The target is a DUF721 domain-containing protein from an Acidimicrobiia bacterium, and the sequence used here may be just one domain of it.

Target sequence: MGLDPIGDMLTPFLERLGLARPDTAARLGTEWAELAGEPWATDTRPAGLNSGELVVEVRSAATVSVLRYRTGELLERLDEALGEGTVEVIRLRVAREPF

The binder is an antibody Fv, made of heavy-chain and light-chain variable domains.

Starting design: VH: QVQLVQSGAEVKKPGASVKVSCKASGYNFTSSKISWVRQAPGQGLEWMGVIKVGGTPNYAQKLQGRVTMTTDTSTSTAYMELRSLRSDDTAVYYCARARLNYLVVWGQGTTVTVSS VL: DIQMTQSPSSLSASVGDRVTITCRASEDIDDSLSWYQQKPGKAPKLLIYAAYNVYTGVPSRFSGSGSGTDFTLTISSLQPEDFATYYCQQGKNGVTFGQGTKLEIK

Predicted complex (target, then binder):
């Protein structure tokens, strides 16, 4: 397993500029359950992150009505896991397709 | 616990300057933004500007040229300086941790009184 | 600048009442709207962001609705501790607050 000297030098530079790590979208897609925890792991899935706005798809409108009271908790967890400034706003949407 | 603690009340004469501090704790200050908002007696809230820690501030146009916002990462402190004070600058000055388009946690406020 | 107009400027209501406060933006701000509560002598406190999302620790009787230009804050069953001034704030382009709505409990 080799070092990535160029990657290693660029990552601290990008962090100093406040840019999101390049792998953030991949982590959201593959690690959602660990990053977000319950009830987000069971009832939702991430649908996109753009300029700090994270779209989260939810299984039903009834569940949206409950989860809109808990997005602050989600933001705090994502700050800890991904770094502050990576996710700034949670936007909830009912999924068009069952999942 | 996220907390913003501001410096104490100030009394100033017209023409002077005031510098208010805002010390942050309980979160990662270096990757955050601090906004400043003031409130004249009996009046509503007026946004003054925002600074990303380590970055360039963005000021309300009304205050451009009279306000300077800075940060000190070694002490986790944000500062707001307002120059050429006038009596209508009398207000309570708040700092707040800013997200993209909203203000999540507010300091306790700093009363600045400008009187002859 | 985007202007924010709140209605009413003040109101009185009784404990248990359903209260609505409206906020209108001078142009489309999507859902970039937040609500704050301020009690006398205290700093404002975030209640709602992104028009709908209720912030951590805010009682479930508070809710927000609207998009575009017209927004509403609702308190479903007013409590004595809810007397305060309420402000809306747009965050689509810069930051602008509404003029405030003072809620008094009868």
């Amino acid at each position: 397993m080799g070092l990535d000297p160029i990657g290693d030098m660029l990552t601290p530079f990008l962090e100093r500029l406040g840019l999101a790590r390049p792998d953030t979208a991949a982590r959201l897609g593959t690690e959602w359950a660990e990053l977000a925890g319950e009830p987000w792991a069971t009832d939702t899935r991430p649908a996109g992150l753009n300029s700090g706005e994270l779209v989260v798809e939810v299984r039903s409108a009834a569940t949206v009505s409950v989860l809109r009271y808990r997005t602050g908790e989600l933001l705090e967890r994502l700050d800890e896991a991904l770094g502050e400034g990576t996710v700034e706003v949670i936007r909830l949407r009912v999924a068009r397709e069952p999942f | 616990q996220v907390q913003l603690v501001q410096s104490g009340a100030e009394v100033k004469k017209p023409g002077a300057s005031v510098k208010v501090s805002c010390k942050a704790s309980g979160y990662n200050f270096t990757s955050s933004k601090i906004s400043w908002v003031r409130q004249a007696p009996g009046q509503g809230l007026e946004w003054m500007g925002v600074i990303k820690v380590g970055g360039t501030p963005n000021y309300a146009q009304k205050l451009q040229g009279r306000v300077t916002m800075t940060t000190d990462t070694s002490t986790s402190t944000a500062y707001m300086e307002l120059r050429s004070l006038r009596s209508d600058d009398t207000a309570v000055y708040y700092c707040a941790r800013a997200r993209l388009n909203y203000l999540v946690v507010w300091g306790q406020g700093t009363t600045v009184t400008v009187s002859s | 600048d985007i202007q924010m107009t709140q209605s009413p400027s003040s109101l009185s209501a009784s404990v248990g009442d359903r209260v609505t406060i409206t906020c209108r933006a001078s142009e489309d701000i999507d859902d970039s709207l937040s609500w704050y509560q301020q009690k006398p002598g205290k700093a404002p406190k975030l209640l709602i962001y992104a028009a709908y999302n209720v912030y951590t620790g805010v009682p479930s009787r508070f809710s927000g609705s609207g998009s575009g230009t017209d927004f509403t804050l609702t308190i479903s069953s007013l409590q004595p501790e809810d007397f305060a001034t309420y402000y809306c704030q747009q965050g689509k382009n810069g930051v602008t607050f509404g003029q405030g709505t003072k809620l008094e409990i009868k």

The site on the target includes a helical stretch from R68 to E80, the loop residues S51, E84, V87 and E88, and the strand residues E53, V89, I90 and R91. Numbering is sequential along each chain and follows no antibody scheme. All structures and binding effects described here are computed, and none has been measured. Each variant is built from and compared with the template, the best design up to that point, which at first is the starting design.

## Variant 1: CDR-H3 and CDR-L1

What happens when heavy-chain L100S, in CDR-H3, is combined with light-chain D30S/D31Y, in CDR-L1?

Prediction: Computed binding goes down. In the template, heavy-chain L100 rests against target E53, E88 and V89, and its backbone hydrogen-bonds to E88. Light-chain D31 forms a salt bridge with target R91, while D30 has no lasting contact. Serine offers less packing surface than leucine, and tyrosine cannot supply aspartate's charge. Either could matter, but the variant has no reliable modelled pose and the effects cannot be separated. The template stays.

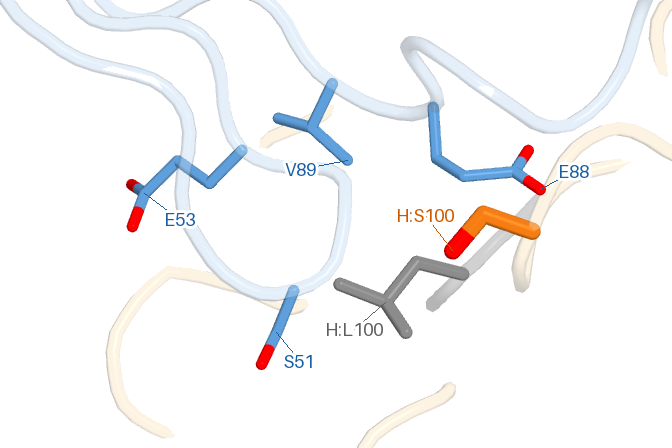
Heavy-chain L100S near target S51, E53, E88 and V89, with the old side chain in gray, the new one in orange and target residues in blue. The close-ups each come from a single predicted structure, whose polar contacts are dashed; the text goes by what most predictions agree on, which may be fewer bonds.

## Variant 2: heavy-chain 99

How does heavy-chain R99K, which swaps one basic residue for another in CDR-H3, affect binding?

Prediction: It is predicted to weaken binding greatly. R99 forms a salt bridge with target D79, hydrogen-bonds to the backbone of V87 and lies against E88. With lysine, no dependable pose emerges. Charge alone is apparently not enough: arginine's broad guanidinium group can donate hydrogen bonds in several directions, which lysine's compact amino group may fail to match. R99 is kept.

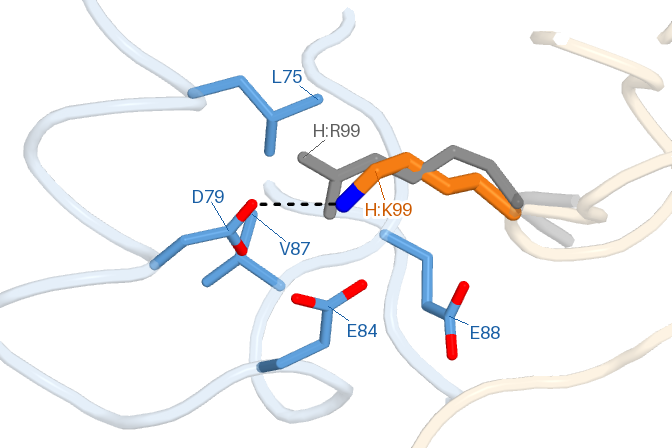
Heavy-chain R99K with target L75, D79, E84, V87 and E88.

## Variant 3: light-chain 49

What follows from light-chain Y49A, at the framework position just before CDR-L2?

Prediction: Computed binding goes up. Y49 hydrogen-bonds to target T71 and packs against L75, whereas alanine makes no consistent contact. Elsewhere, heavy-chain N28 loses its backbone hydrogen bond to target E84, and heavy-chain L100 loses touch with V89. These losses do not explain the improvement. The variant becomes the template.

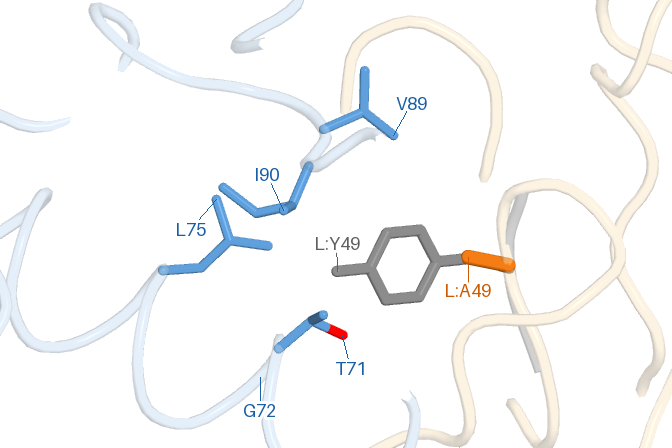
Light-chain Y49A with target T71, G72, L75, V89 and I90.

## Variant 4: light-chain 53

How does the design fare with light-chain N53K in CDR-L2?

Prediction: It is predicted to bind far worse. N53 sits against target T71 and hydrogen-bonds to the backbone of I90, so this short amide spans the helix and the strand. The lysine variant cannot be placed with confidence. A longer side chain may overshoot the backbone partner, and its positive charge may be unwelcome near target R68 and R91. Asparagine remains.

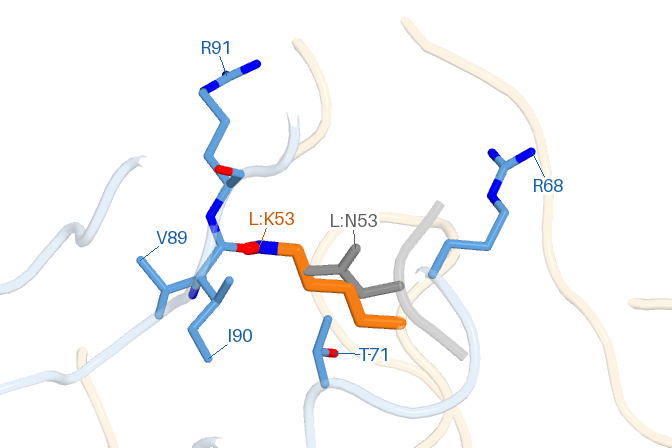
Light-chain N53K with target R68, T71, V89, I90 and R91.

## Variant 5: light-chain 56

What is the effect of light-chain T56V, which replaces a hydroxyl with a methyl group in CDR-L2?

Prediction: The result is a predicted loss. In the current template T56 only grazes target G72 and E73, while valine settles against G72. Closer packing therefore brings no benefit here. One possible reason is that a hydroxyl suits the surroundings of the charged E73 better than a purely nonpolar group does. The mutation is dropped.

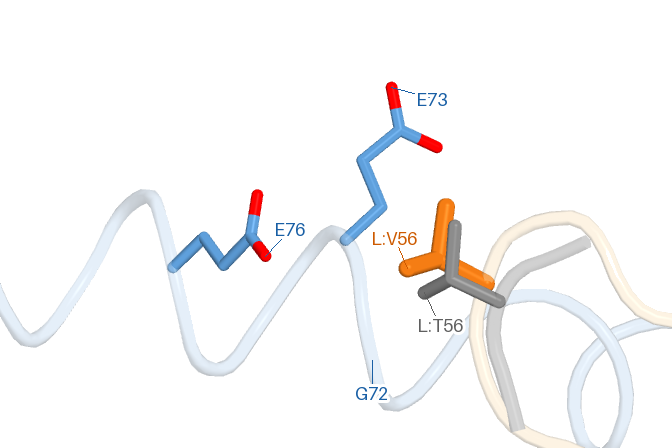
Light-chain T56V with target G72, E73 and E76.

## Variant 6: light-chain 32

What does light-chain S32W do in CDR-L1?

Prediction: Computed binding falls sharply. S32 makes only glancing contact with target R91, the partner of neighbouring light-chain D31. Tryptophan can stack against arginine in principle, but this variant yields no trustworthy pose. The large ring plausibly lacks room, since a residue that contributes little contact can still occupy a tight space. The template is unchanged.

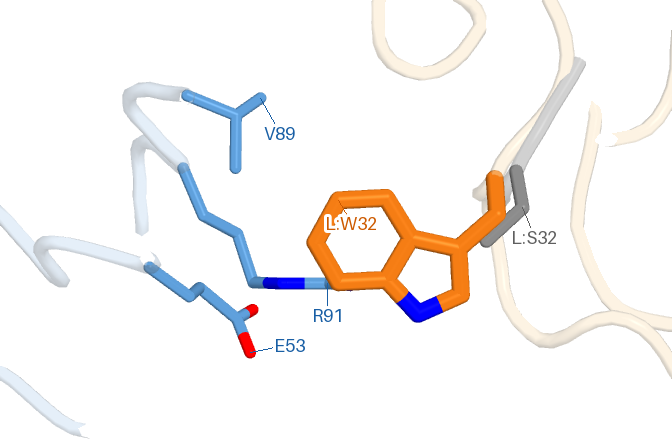
Light-chain S32W with target E53, V89 and R91.

## Variant 7: heavy-chain 99

Where does heavy-chain R99H leave the design?

Prediction: It gives a large predicted loss, with no well-defined pose. Histidine is shorter than arginine and mostly uncharged at neutral pH, so it is unlikely to maintain both the salt bridge to target D79 and the hydrogen bond to the V87 backbone. Together with the lysine result, this suggests that the position needs arginine's combination of reach, charge and shape. R99 stays.

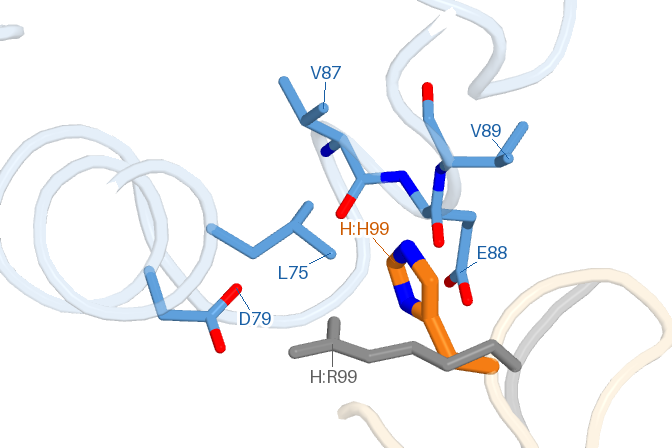
Heavy-chain R99H, with the variant laid onto the template's pose, near target L75, D79, V87, E88 and V89.

## Variant 8: heavy-chain 101

What comes of heavy-chain N101S in CDR-H3?

Prediction: Computed binding is about the same. N101 just brushes target R91, serine has no persistent contact, and the pose shifts. Heavy-chain N28 gains packing and a backbone hydrogen bond with target E84, and heavy-chain R99 gains a salt bridge with E88. In exchange, heavy-chain R97 loses its salt bridge with D79, and heavy-chain L100 and Y102 lose their hydrogen bonds with E88. The changes appear to cancel out, and the template is retained.

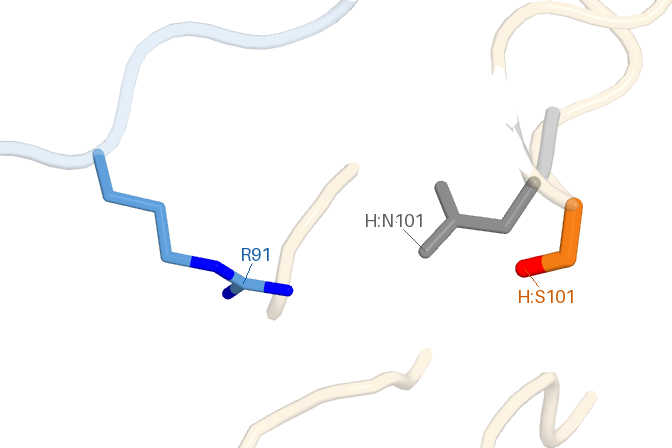
Heavy-chain N101S with target R91.

## Variant 9: CDR-H1 and CDR-H3

How does heavy-chain N28D/R97L/R99D compare with the template?

Prediction: This combination is predicted to weaken binding severely. In the template, N28 lightly touches target E84, R97 forms salt bridges with D79 and E84, and R99 also pairs with D79. The mutations remove both positive charges and bring aspartates toward an acidic surface, and no reliable pose results. Lost attraction and added repulsion are a likely explanation, although the share of each mutation is unknown. None is carried forward.

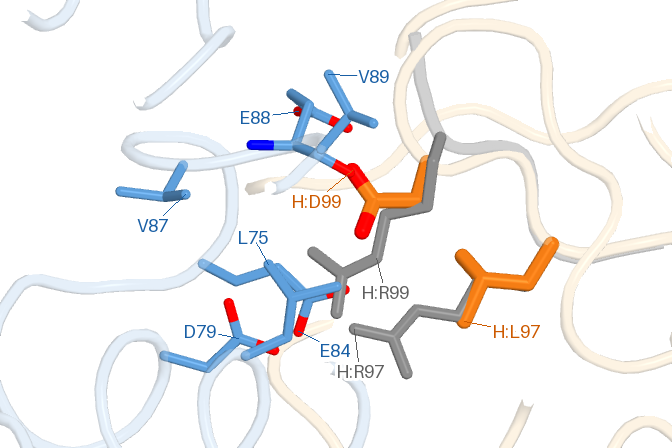
Heavy-chain R97L/R99D, with the variant laid onto the template's pose, near target L75, D79, E84, V87, E88 and V89.

## Variant 10: heavy-chain 100

What does heavy-chain L100S do on its own?

Prediction: Binding is predicted to be essentially unchanged. Serine gives up leucine's contact with target E53, but it still lies against E88 and keeps the backbone hydrogen bond to it. The leucine side chain thus seems dispensable. This points toward the light-chain mutations as the source of the predicted loss in variant 1, with the caution that the template has since acquired light-chain Y49A. L100 remains for now.

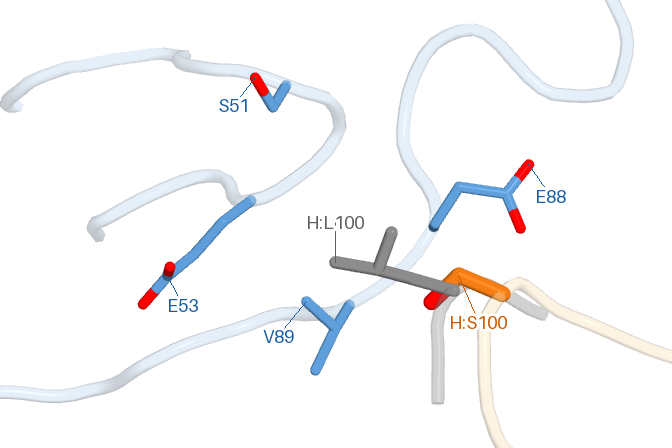
Heavy-chain L100S with target S51, E53, E88 and V89.

## Variant 11: light-chain 54

What happens with light-chain V54L, a larger aliphatic residue in CDR-L2?

Prediction: Computed binding drops steeply. The backbone of V54 hydrogen-bonds to the backbone of target R68, and the residue packs against Y69. With leucine, the pose becomes uncertain. A bond between backbones requires the chains to approach closely, and the extra bulk may hold them apart. Leucine is not adopted.

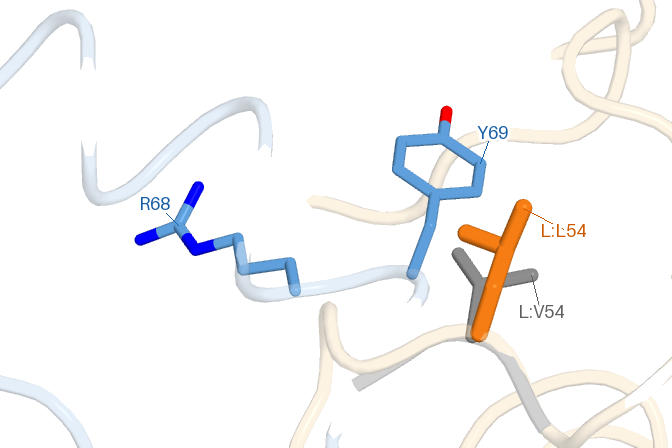
Light-chain V54L, with the variant laid onto the template's pose, near target R68 and Y69.

## Variant 12: light-chain 54

And what happens with light-chain V54G, which removes the side chain?

Prediction: The variant is predicted to bind better. Glycine gives up the packing against target Y69 but preserves the backbone hydrogen bond with R68. Elsewhere, heavy-chain S32 comes to rest against target E84, and heavy-chain L100 loses contact with E53. With leucine, valine and glycine now compared, smaller is favored, perhaps because the loop fits more easily against the helix. This variant is the new template.

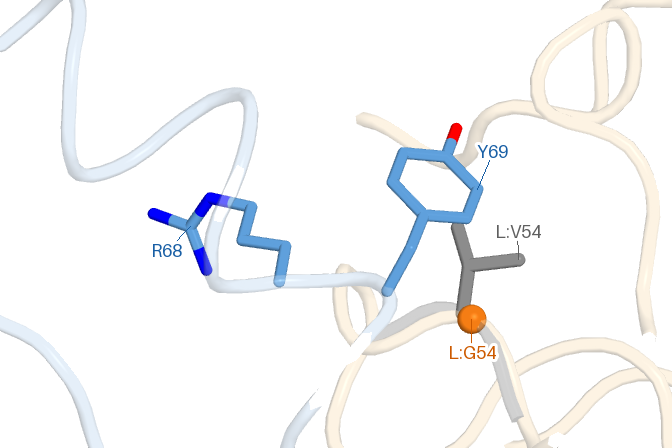
Light-chain V54G, with the old binder laid onto the new pose, near target R68 and Y69.

## Variant 13: CDR-H1 and CDR-L2

What results from heavy-chain K33D together with light-chain Y52H/T56V?

Prediction: The outcome is a large predicted loss. Heavy-chain K33 forms a salt bridge with target E88, which aspartate cannot keep. Light-chain H52 lies against target R68 as tyrosine does, and V56 again meets G72.

The pose also shifts. Heavy-chain N28 and S31 gain hydrogen bonds to target E84, and R99 gains a salt bridge with E88. On the same chain, S32 loses contact with E84, R97 its salt bridge with D79, and L100 its backbone bond to E88. The charge reversal is a reasonable suspect, but it is not isolated, and T56V is unfavorable alone in variant 5. The template stands.

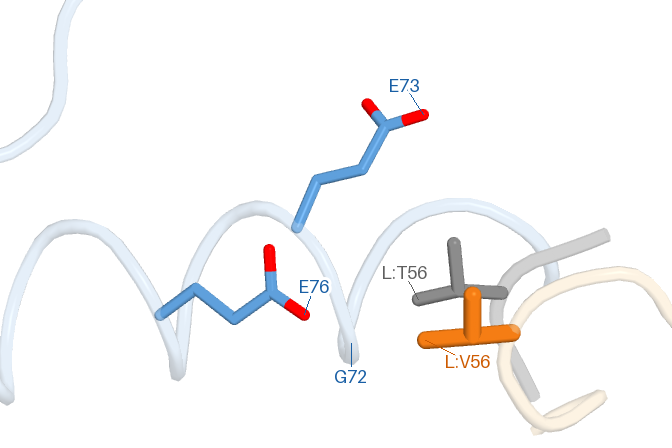
Light-chain T56V with target G72, E73 and E76.

## Variant 14: CDR-H2, CDR-H3 and CDR-L2

How does the design respond to heavy-chain K52L/L100K with light-chain Y52H?

Prediction: Together they are predicted to strengthen binding. Heavy-chain K100 keeps the packing and backbone hydrogen bond with target E88, and it adds a salt bridge with E53 and a hydrogen bond to the backbone of S51. Heavy-chain 52 has no stable target contact as lysine or leucine, and light-chain H52 maintains the contact with target R68. Heavy-chain S31 and Y102 lose packing against target E84 and V89, respectively.

K100 offers the most visible explanation, since a long, basic side chain suits this acidic patch, but no variant tests it alone. All three mutations enter the template.

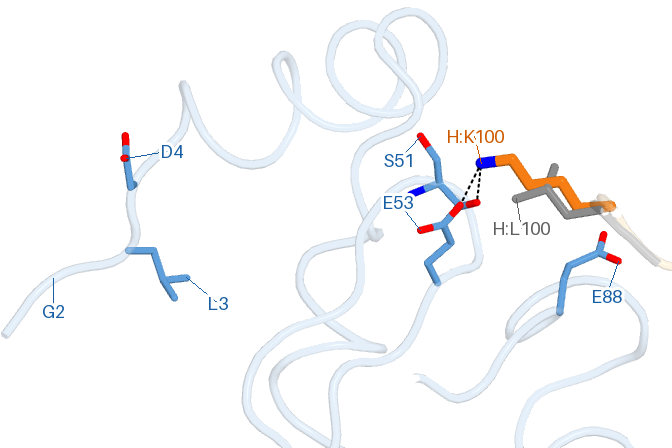
Heavy-chain L100K with target G2, L3, D4, S51, E53 and E88.

## Variant 15: heavy-chain 97

What is the consequence of heavy-chain R97E in CDR-H3?

Prediction: The design is predicted to bind much worse. By this stage R97 forms salt bridges with target E76, D79 and E84. Glutamate would face the same acidic cluster with a like charge, and the variant has no convincing pose. Because this mutation is made alone, it supports the need for a positive charge here more directly than variant 9 does. R97 is kept.

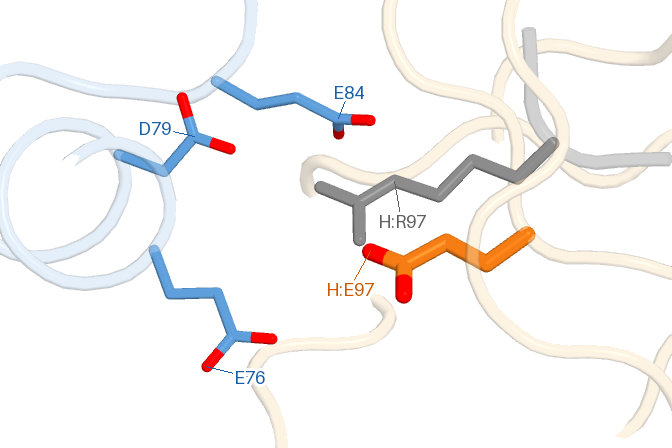
Heavy-chain R97E with target E76, D79 and E84.

## Variant 16: CDR-H1, light-chain framework and CDR-L2

What does heavy-chain N28H do in combination with light-chain A49Y/T56S?

Prediction: The set brings a predicted gain. Light-chain Y49, restored after its removal in variant 3, hydrogen-bonds to target T71 and packs against T71 and V89. Light-chain S56 retains a hydroxyl and skims target Y69 and E73, while heavy-chain H28 lightly touches E80 as well as E84. Light-chain G54 gains a backbone hydrogen bond to target T71. Its neighbour Y55 gains packing against L75 and a bond from its backbone to that of G72.

CDR-L2 thus engages the helix more fully, though no single mutation can be credited. The value of tyrosine at 49 may depend on its neighbours, which have changed since variant 3. All three mutations are kept.

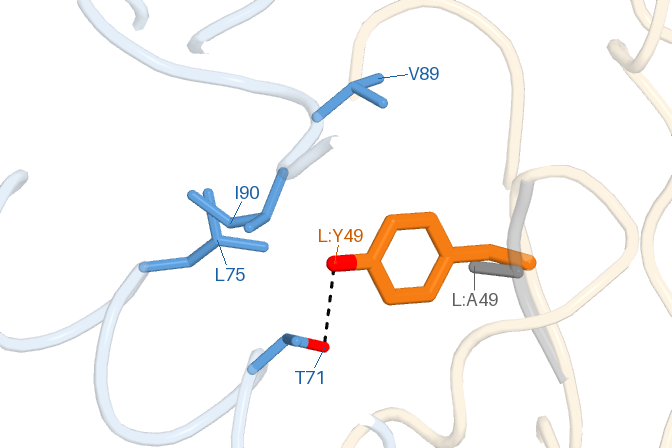
Light-chain A49Y, with the old binder laid onto the new pose, near target T71, L75, V89 and I90.

## The resulting design

Variant 16 is the best design overall. It is predicted to bind far better than the starting design, and its interface is modelled with confidence. It carries heavy-chain N28H/K52L/L100K and light-chain Y52H/V54G/T56S, with light-chain 49 back at its original tyrosine.

Final design: VH: QVQLVQSGAEVKKPGASVKVSCKASGYHFTSSKISWVRQAPGQGLEWMGVILVGGTPNYAQKLQGRVTMTTDTSTSTAYMELRSLRSDDTAVYYCARARKNYLVVWGQGTTVTVSS VL: DIQMTQSPSSLSASVGDRVTITCRASEDIDDSLSWYQQKPGKAPKLLIYAAHNGYSGVPSRFSGSGSGTDFTLTISSLQPEDFATYYCQQGKNGVTFGQGTKLEIK

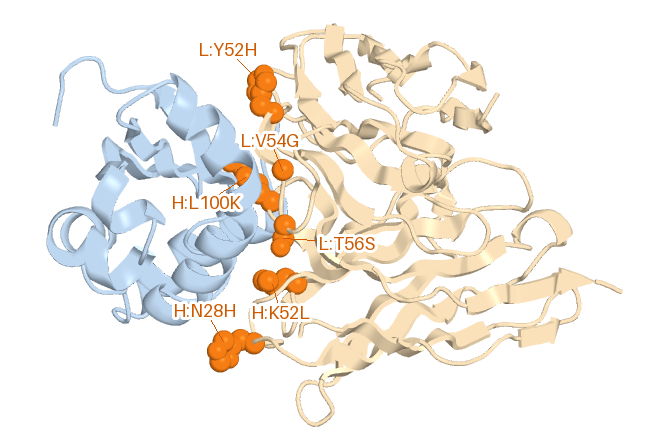
The whole final complex, with the target in pale blue, the binder in pale orange and side chains that differ from the start as orange spheres.

## What this target wants from a binder

Against the target's acidic residues, the predictions favor positive charge on the heavy chain. Arginines at 97 and 99 face target E76 and D79, with R97 also reaching E84. Heavy-chain K33 pairs with target E88 and K100 with E53, although neither lysine is tested alone. Heavy-chain K100 and Y102 also hold E88 through hydrogen bonds involving backbone atoms.

On the light chain, the predictions favor a close fit to the target helix: glycine at 54, asparagine at 53 to reach target R68 and the I90 backbone, and probably a small hydroxyl-bearing residue at 56. In the final model, light-chain Y49 and Y55 lie along the helix, H52 meets target R68, and V58, S60 and F62 gather around target Y69. Light-chain D31 complements target R91, and a small residue is favored beside it at 32.

The predictions argue against acidic residues at heavy-chain 33, 97 or 99, most directly at 97, and against even lysine or histidine at 99. On the light chain, they disfavor lysine at 53, valine at 56 and added bulk at 32 or 54.